# Mutating a nanobody against a YCII-related domain-containing protein

The target is a YCII-related domain-containing protein, or one domain of it: MQYMLIFRETDTEFGLRDDPAKAPAYWASWMAYVGALNQAGIVVSGAGLQPPHTATMVRMRDGRRQVQDGPHPDTKEQLGGYFVIDVPDLDAALDWAARSPASAYGSTEVRPVLPPPTQPAG

The starting nanobody, numbered sequentially along its chain: QWQLVESGGGLVQAGGSLRLSCTASGFTISNFFMGWYRQTAGNEREWVAFIFLDGGTEYADSVKGRFTISRDNAKNTVYLQMNSLKPEDTAVYYCAALDPRRFSRFHWGQGTPVTVSS

Structure prediction before any mutation:
Amino acid sequence: MQYMLIFRETDTEFGLRDDPAKAPAYWASWMAYVGALNQAGIVVSGAGLQPPHTATMVRMRDGRRQVQDGPHPDTKEQLGGYFVIDVPDLDAALDWAARSPASAYGSTEVRPVLPPPTQPAG
Amino acid sequence: QWQLVESGGGLVQAGGSLRLSCTASGFTISNFFMGWYRQTAGNEREWVAFIFLDGGTEYADSVKGRFTISRDNAKNTVYLQMNSLKPEDTAVYYCAALDPRRFSRFHWGQGTPVTVSS
Repeated sequence: MQYMLIFRETDTEFGLRDDPAKAPAYWASWMAYVGALNQAGIVVSGAGLQPPHTATMVRMRDGRRQVQDGPHPDTKEQLGGYFVIDVPDLDAALDWAARSPASAYGSTEVRPVLPPPTQPAG
Repeated sequence: QWQLVESGGGLVQAGGSLRLSCTASGFTISNFFMGWYRQTAGNEREWVAFIFLDGGTEYADSVKGRFTISRDNAKNTVYLQMNSLKPEDTAVYYCAALDPRRFSRFHWGQGTPVTVSS
């Protein structure tokens, strides 16, 4: 079963990425986690994302494109990256989510991926 | 073709030293986070040491002060100097490369076995 792991971090963690004193520890924790996922052979896809201030939002209203710089709503936990993983069940996905560095300081949301648009055998 | 090739493993007495090498081909290590992992039978590969784009390093607590990771970008090679080896350090050691922009781009070497006799 496929689940998306959605990593949300605070401004503190986004700031660590480029802090010369703290960035090595920050990236080491992510490399260790990504290494474990890859060794388990469960990664379908994934990416790290640039910090929330690089985001742009686009809406279409009355046929007009509305463009807004900045992240989605003012919350402390902002999207930092994701994986899609293939694991037996939700409990397995939650176990992997708990191991992520994002879960220590922010959160990891686990969301089941929509099944492919095919007819089940019944 | 992306390839990581480890060398320098072998048998060594407790208290001894080894230097592992990992040479990359098909990509430039200066653009990647580079690291060493190790694996004992029946266990996950555990992280040992990382070296980052700016030269910063991090080590697992179990090896701090005894192991040193370094790189030579001109030779496209990463090293792990292992001193004061203990029987607990016995494992297959794997070189790894991670593109920090694409988490799914994680490359393993073939591994080099290290045995530390008591």

All structures and changes in binding here are computed predictions, unconfirmed by measurement.

## S104A

What happens when Ser104, in the nanobody's CDR3 loop, loses its hydroxyl? The variant is expected to be a weaker binder. Serine only grazes target Asn38, Val43 and Gly46, and the alanine variant cannot be placed reliably, so the cause is unclear. The starting sequence remains the working design.

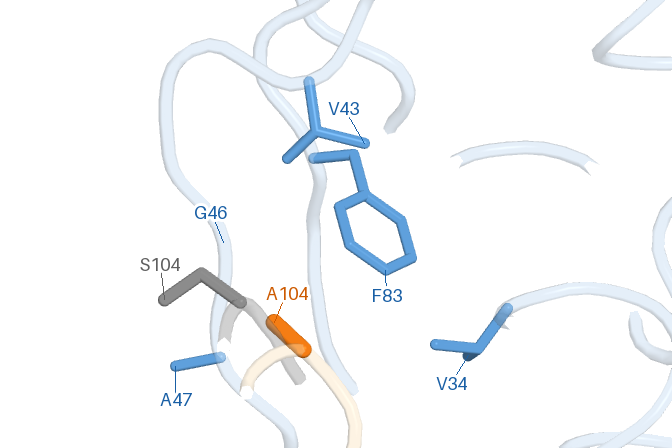
S104A, with the old side chain gray, the new one orange, and target residues including Val43, Gly46 and Phe83 blue. Each close-up shows one of several predicted models, with close polar atoms joined by dashes; the discussion ignores those that don't recur across predictions.

## F103Y+F106T

How do hydroxyl-bearing replacements for two CDR3 phenylalanines fare? A weaker binder is expected, and both are dropped. Binder Phe103 rests against target Val34, Ala47, Gly48 and Phe83, and binder Phe106 against target Val34, Gly35 and Asn38. The new binding geometry is uncertain, but added polarity may suit this largely nonpolar surface poorly.

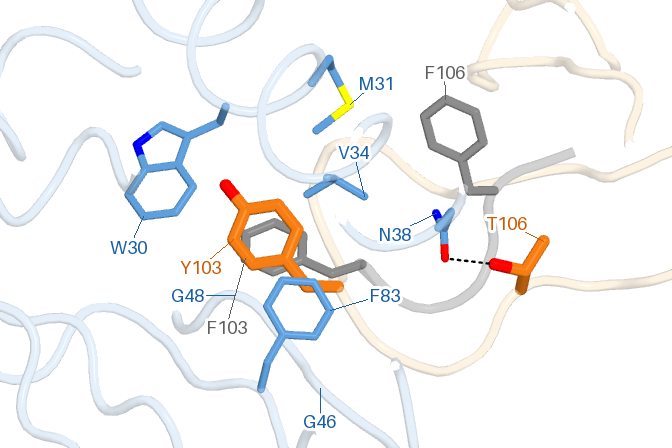
F103Y+F106T near target Val34, Asn38, Gly48 and Phe83.

## M34I+L98A

What about isoleucine for Met34 in CDR1, with alanine for Leu98 in CDR3? Predicted binding is about the same, so the working design stays. Alanine still reaches target Met31, as leucine does, while isoleucine gives up only a marginal contact with that residue.

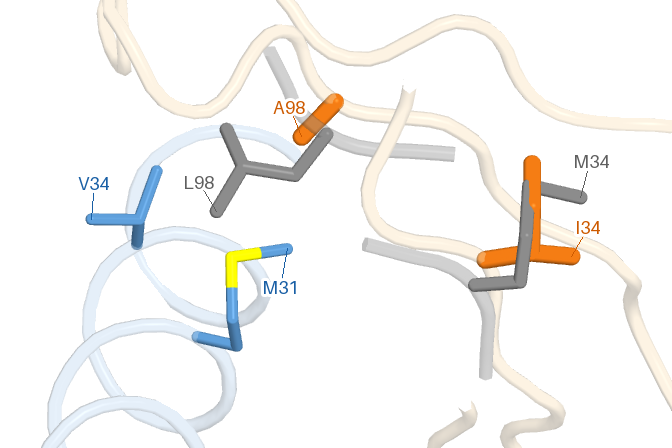
M34I+L98A beside target Met31 and Val34.

## F106H

Can histidine stand in for CDR3's Phe106? This variant is expected to be a weaker binder and is set aside. Its placement is unresolved, but a polar ring probably matches the helical surface at target Val34, Gly35 and Asn38 less well than phenylalanine does.

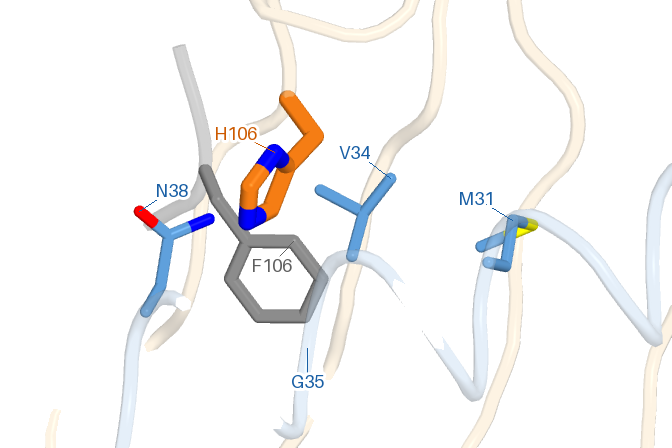
F106H beside target Met31, Val34, Gly35 and Asn38.

## F33R

What does arginine do in place of CDR1's Phe33? It is expected to make a weaker binder, so phenylalanine stays. The ring lies against target Trp27 and Met31. No dependable model of the new complex emerges, though burying a charge against these hydrophobic side chains would plausibly be costly.

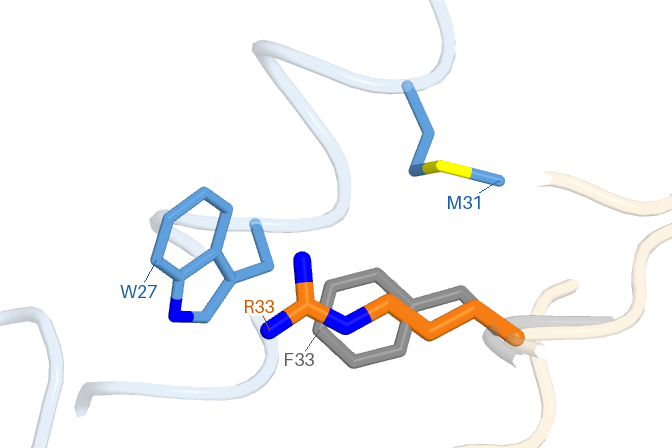
F33R next to target Trp27 and Met31.

## T57F

And if Thr57 in CDR2 becomes phenylalanine? The result is expected to be a stronger binder and becomes the working design. Both side chains merely brush target Pro24, so the contacts do not explain the gain.

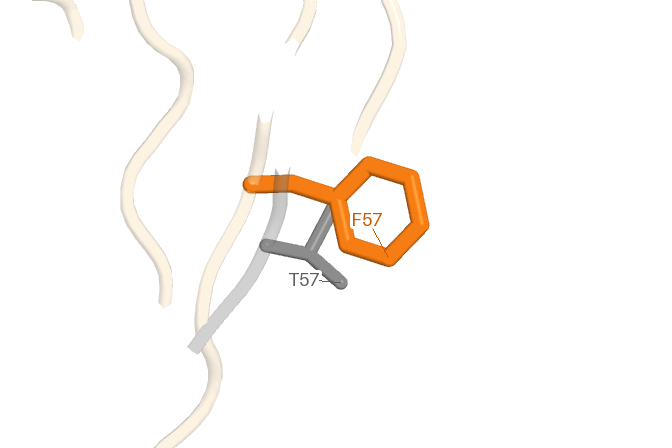
T57F, with no target residue close enough to draw.

## F103N+F106P

How does CDR3 take asparagine at 103 and proline at 106? The variant is expected to be a much weaker binder and is discarded. It removes the rings that meet target Trp27 and Gly48 (from 103) and Val34, Gly35 and Asn38 (from 106), and has no clear docking position. Lost hydrophobic surface and proline's backbone constraints could both contribute.

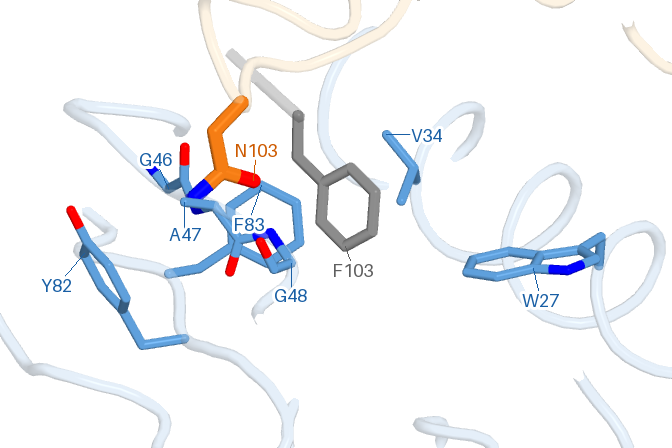
F103N, with the variant laid onto the earlier design's pose, near target Trp27, Val34, Gly48 and Phe83.

## F33W+F106M

What comes of tryptophan at CDR1 position 33 and methionine at CDR3 position 106? A stronger binder is expected, and both carry forward.

Tryptophan keeps the contacts with target Trp27 and Met31, using a broader ring. Methionine retains target Val34, Gly35 and Asn38, adds Met31, and hydrogen-bonds through its backbone to Asn38. Binder Phe50 also gains target Ala32. A closer hydrophobic fit is plausible, but neither mutation can be credited alone.

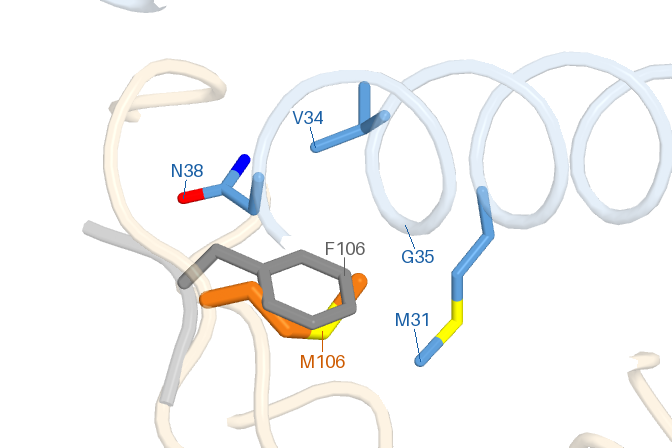
F106M among target Met31, Val34, Gly35 and Asn38.

## G56D

Does aspartate in place of CDR2's Gly56 matter? The variant is expected to be a comparable binder and is not adopted. Aspartate leans on target Pro24, which glycine scarcely reaches, apparently without net benefit.

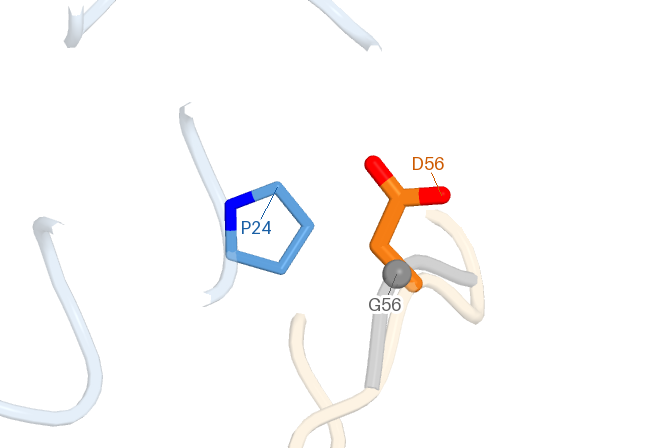
G56D beside target Pro24.

## F50I

What if CDR2's Phe50 becomes isoleucine? Expected binding hardly changes, and Phe50 stays. Isoleucine keeps target Ala28 and Met31 but not Ala32, while binder Phe52 loses target Ala28. A smaller hydrophobic side chain seems sufficient here.

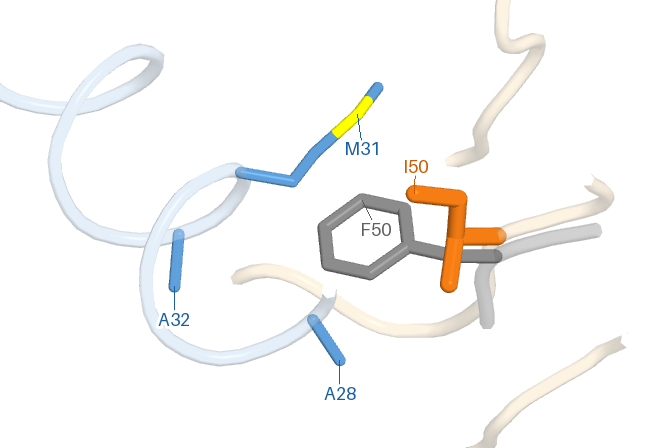
F50I near target Ala28, Met31 and Ala32.

## F50N+F57L

How about asparagine at 50 with leucine at 57, both in CDR2? This is expected to be a weaker binder, leaving the working design unchanged. Asparagine holds target Met31 but loses Ala28 and Ala32, and leucine, like phenylalanine, only skims target Pro24. Polarity at 50 may hurt, although the beneficial Phe57 is removed too.

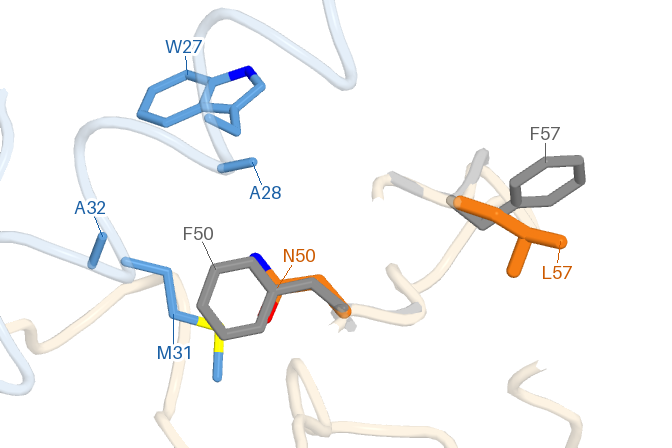
F50N+F57L with target Trp27, Ala28, Met31 and Ala32.

## F50M+F103D

What follows from methionine at CDR2 position 50 and aspartate at CDR3 position 103? A far weaker binder is expected, and neither is kept.

Methionine preserves target Ala28 and Met31, like the tolerated isoleucine. Aspartate trades phenylalanine's contacts with target Trp27, Val34 and Phe83 for a backbone hydrogen bond to Gly46. Binder Pro100 and Ser104 add backbone hydrogen bonds to target Gly48 and Asn38, respectively. These bonds probably cannot offset replacing a hydrophobic anchor with a charge.

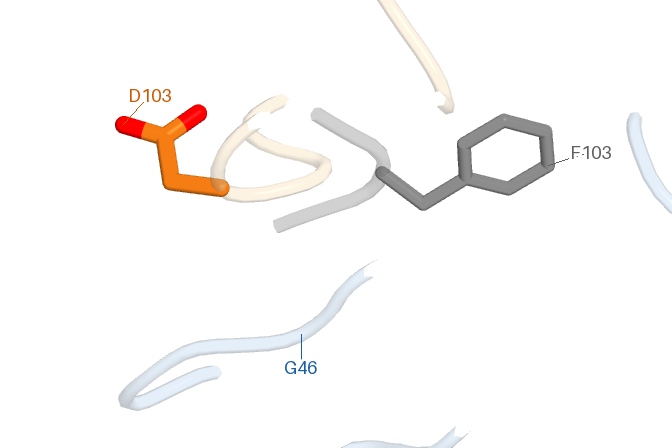
F103D near target Gly46, with the old binder laid onto the new pose.

## F52L

Can leucine replace Phe52 in CDR2? It is expected to give a similar binder, so the working design stands. Leucine keeps target Trp27 but loses Pro24 and Ala28. Among other shifts, binder Phe50 picks up target Pro24 and Trp27, which may compensate.

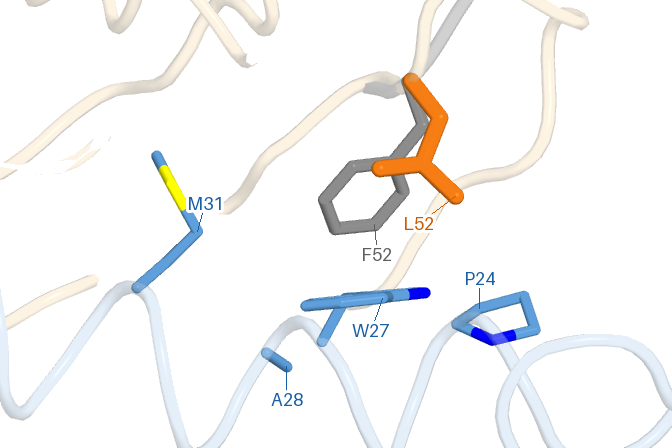
F52L near target Pro24, Trp27, Ala28 and Met31.

## S104E

What does glutamate do at CDR3 position 104? Binding is predicted to stay level, and serine remains. Both side chains contact target Ser45, suggesting that the longer, charged one can be accommodated without adding much.

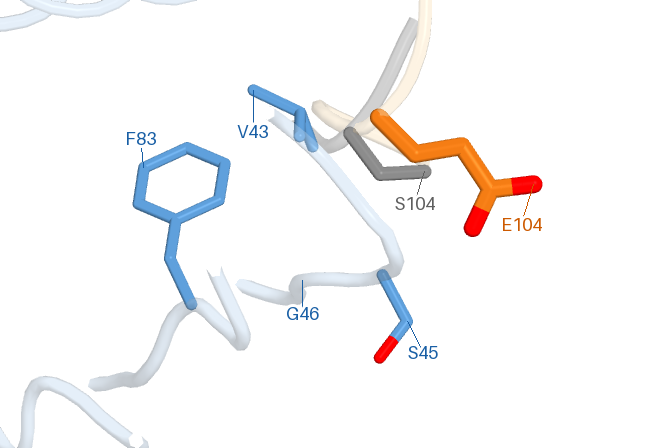
S104E beside target Val43, Ser45, Gly46 and Phe83.

## G35N+E58R

What if CDR1's Gly35 becomes asparagine and CDR2's Glu58 becomes arginine? The pair is expected to yield a weaker binder and is dropped. Asparagine makes fuller contact with target Met31, while arginine keeps target Pro24 and Ala28 but loses Ala25. Binder Phe50 and Phe52 lose target Ala32 and Ala28, respectively, hinting that CDR2 sits less snugly on the helix.

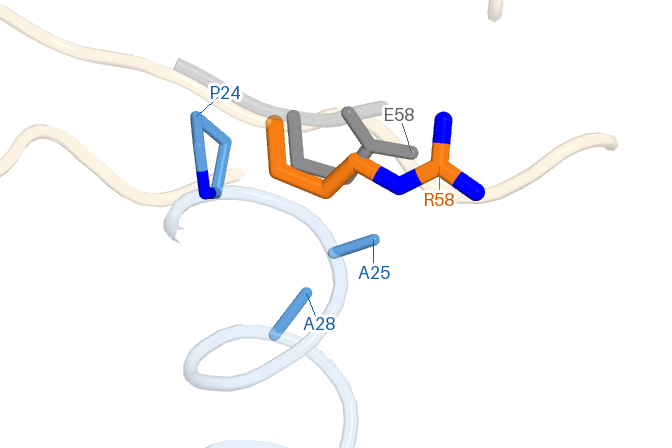
E58R beside target Pro24, Ala25 and Ala28.

## N31D+S104A+R105I

How does aspartate at CDR1 position 31 combine with alanine and isoleucine at CDR3 positions 104 and 105? The variant is expected to be a stronger binder and takes over as the working design.

Where serine meets target Ser45, alanine nestles against Gly46 and Phe83, its backbone hydrogen-bonding to target Asn38. Before and after, binder position 31 lacks a lasting contact and 105 only grazes target Asn38. S104A alone is unfavorable in the starting design, so any benefit from it presumably depends on the accompanying or earlier mutations.

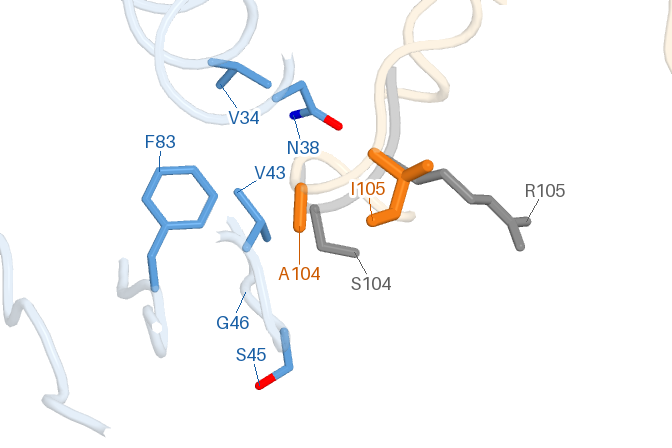
S104A+R105I near target Asn38, Ser45, Gly46 and Phe83.

## G56R+A104Y

What do larger residues do, with arginine at CDR2 position 56 and tyrosine at CDR3 position 104? They are expected to make a much weaker binder and are not retained.

Arginine reaches target Pro24 and hydrogen-bonds to the backbone of Pro20. Tyrosine adds target Val43 and Ser45 to alanine's contacts. However, binder Phe50, Phe52 and Met106 lose target Ala32, Ala28 and Met31, respectively. The added bulk may pry the nanobody away from the helix.

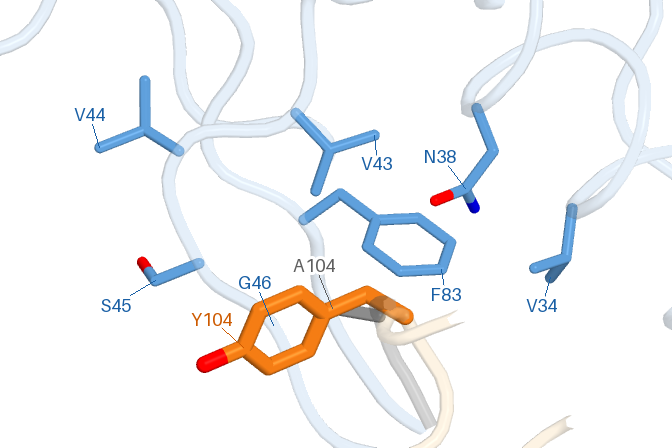
A104Y among target Asn38, Val43, Ser45, Gly46 and Phe83.

## W33S+G56F+F103M

What about a mutation in each CDR, with serine at 33, phenylalanine at 56 and methionine at 103? A weaker binder is expected, so none carries forward.

Serine gives up tryptophan's contacts with target Trp27 and Met31. Phenylalanine meets target Pro20 and Pro24, and methionine keeps target Trp30, Val34 and Phe83 while exchanging Trp27 for Phe7, Ala47 and Gly48. Binder Ala104 also loses its hydrogen bond. Removing binder Trp33 is a plausible cause, though not isolated here.

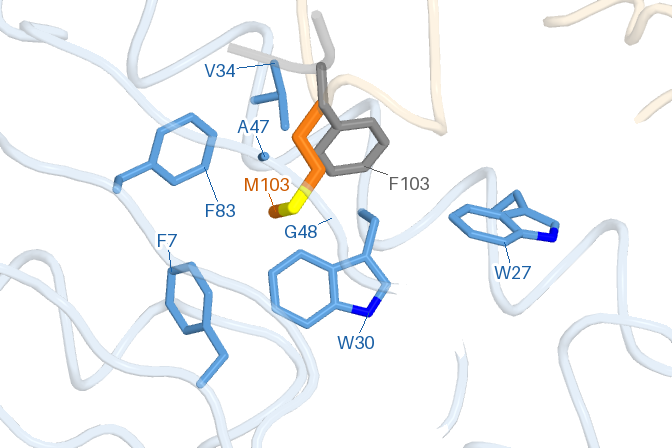
F103M among target Phe7, Trp27, Trp30, Val34 and Phe83.

## F32A+L53D

What happens when CDR1's Phe32 becomes alanine and CDR2's Leu53 becomes aspartate? This variant is expected to be a stronger binder, and both mutations are kept. Neither position consistently touches the target before or after, so direct contacts offer no explanation.

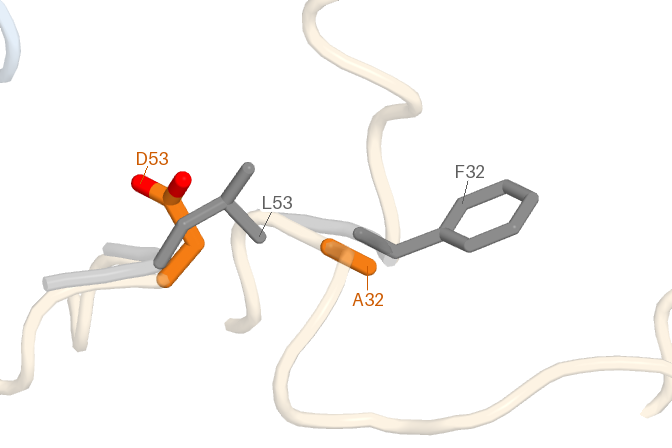
F32A+L53D, with no target residue near enough to draw.

## The resulting design

The best design overall carries N31D+F32A+F33W+L53D+T57F+S104A+R105I+F106M. It is expected to be a much stronger binder than the start, and its interface is modelled with confidence.

Its sequence: QWQLVESGGGLVQAGGSLRLSCTASGFTISDAWMGWYRQTAGNEREWVAFIFDDGGFEYADSVKGRFTISRDNAKNTVYLQMNSLKPEDTAVYYCAALDPRRFAIMHWGQGTPVTVSS

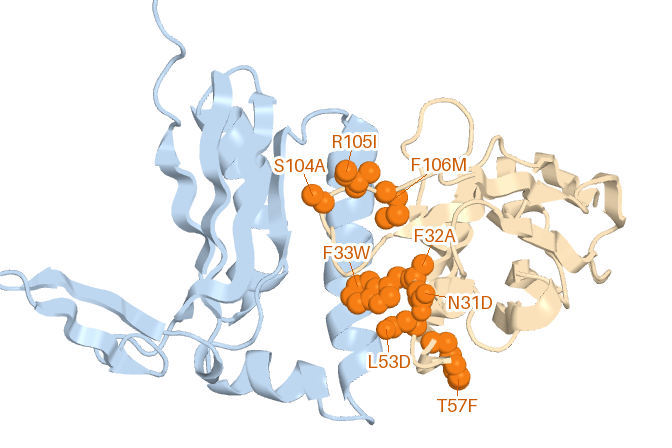
The final complex, with the target pale blue, the binder pale orange, and side chains that differ from the start as orange spheres.

## What this target wants from a binder

The predictions favor hydrophobic coverage of the target helix bearing Trp27, Ala28, Met31 and Val34. On the binder, that means an aromatic residue at 33, nonpolar side chains at 50 and 52, and methionine or phenylalanine at 106. Positions 50, 52 and 98 each tolerate a smaller nonpolar residue. Binder Phe103, against target Trp30, Val34 and Phe83, looks worth keeping: every variant replacing it is predicted to be weaker, though each carries other mutations.

Around this core, the backbones of binder Ala104 and Met106 hydrogen-bond to target Asn38, and binder Glu58 lies against target Ala25 and Ala28. Framework Glu44 forms a salt bridge with target Arg99, while framework Arg45 and Trp47 meet target Gln39 and Ala32, respectively; no variant tests these three. The predictions also favor binder Phe57 and the Ala32 and Asp53 pair, despite little or no contact.

They argue against polar or charged replacements at binder positions 33, 103 and 106, and against enlarging 56 and 104 together. In these models, new contacts at the edges do not appear to make up for lost packing along the helix.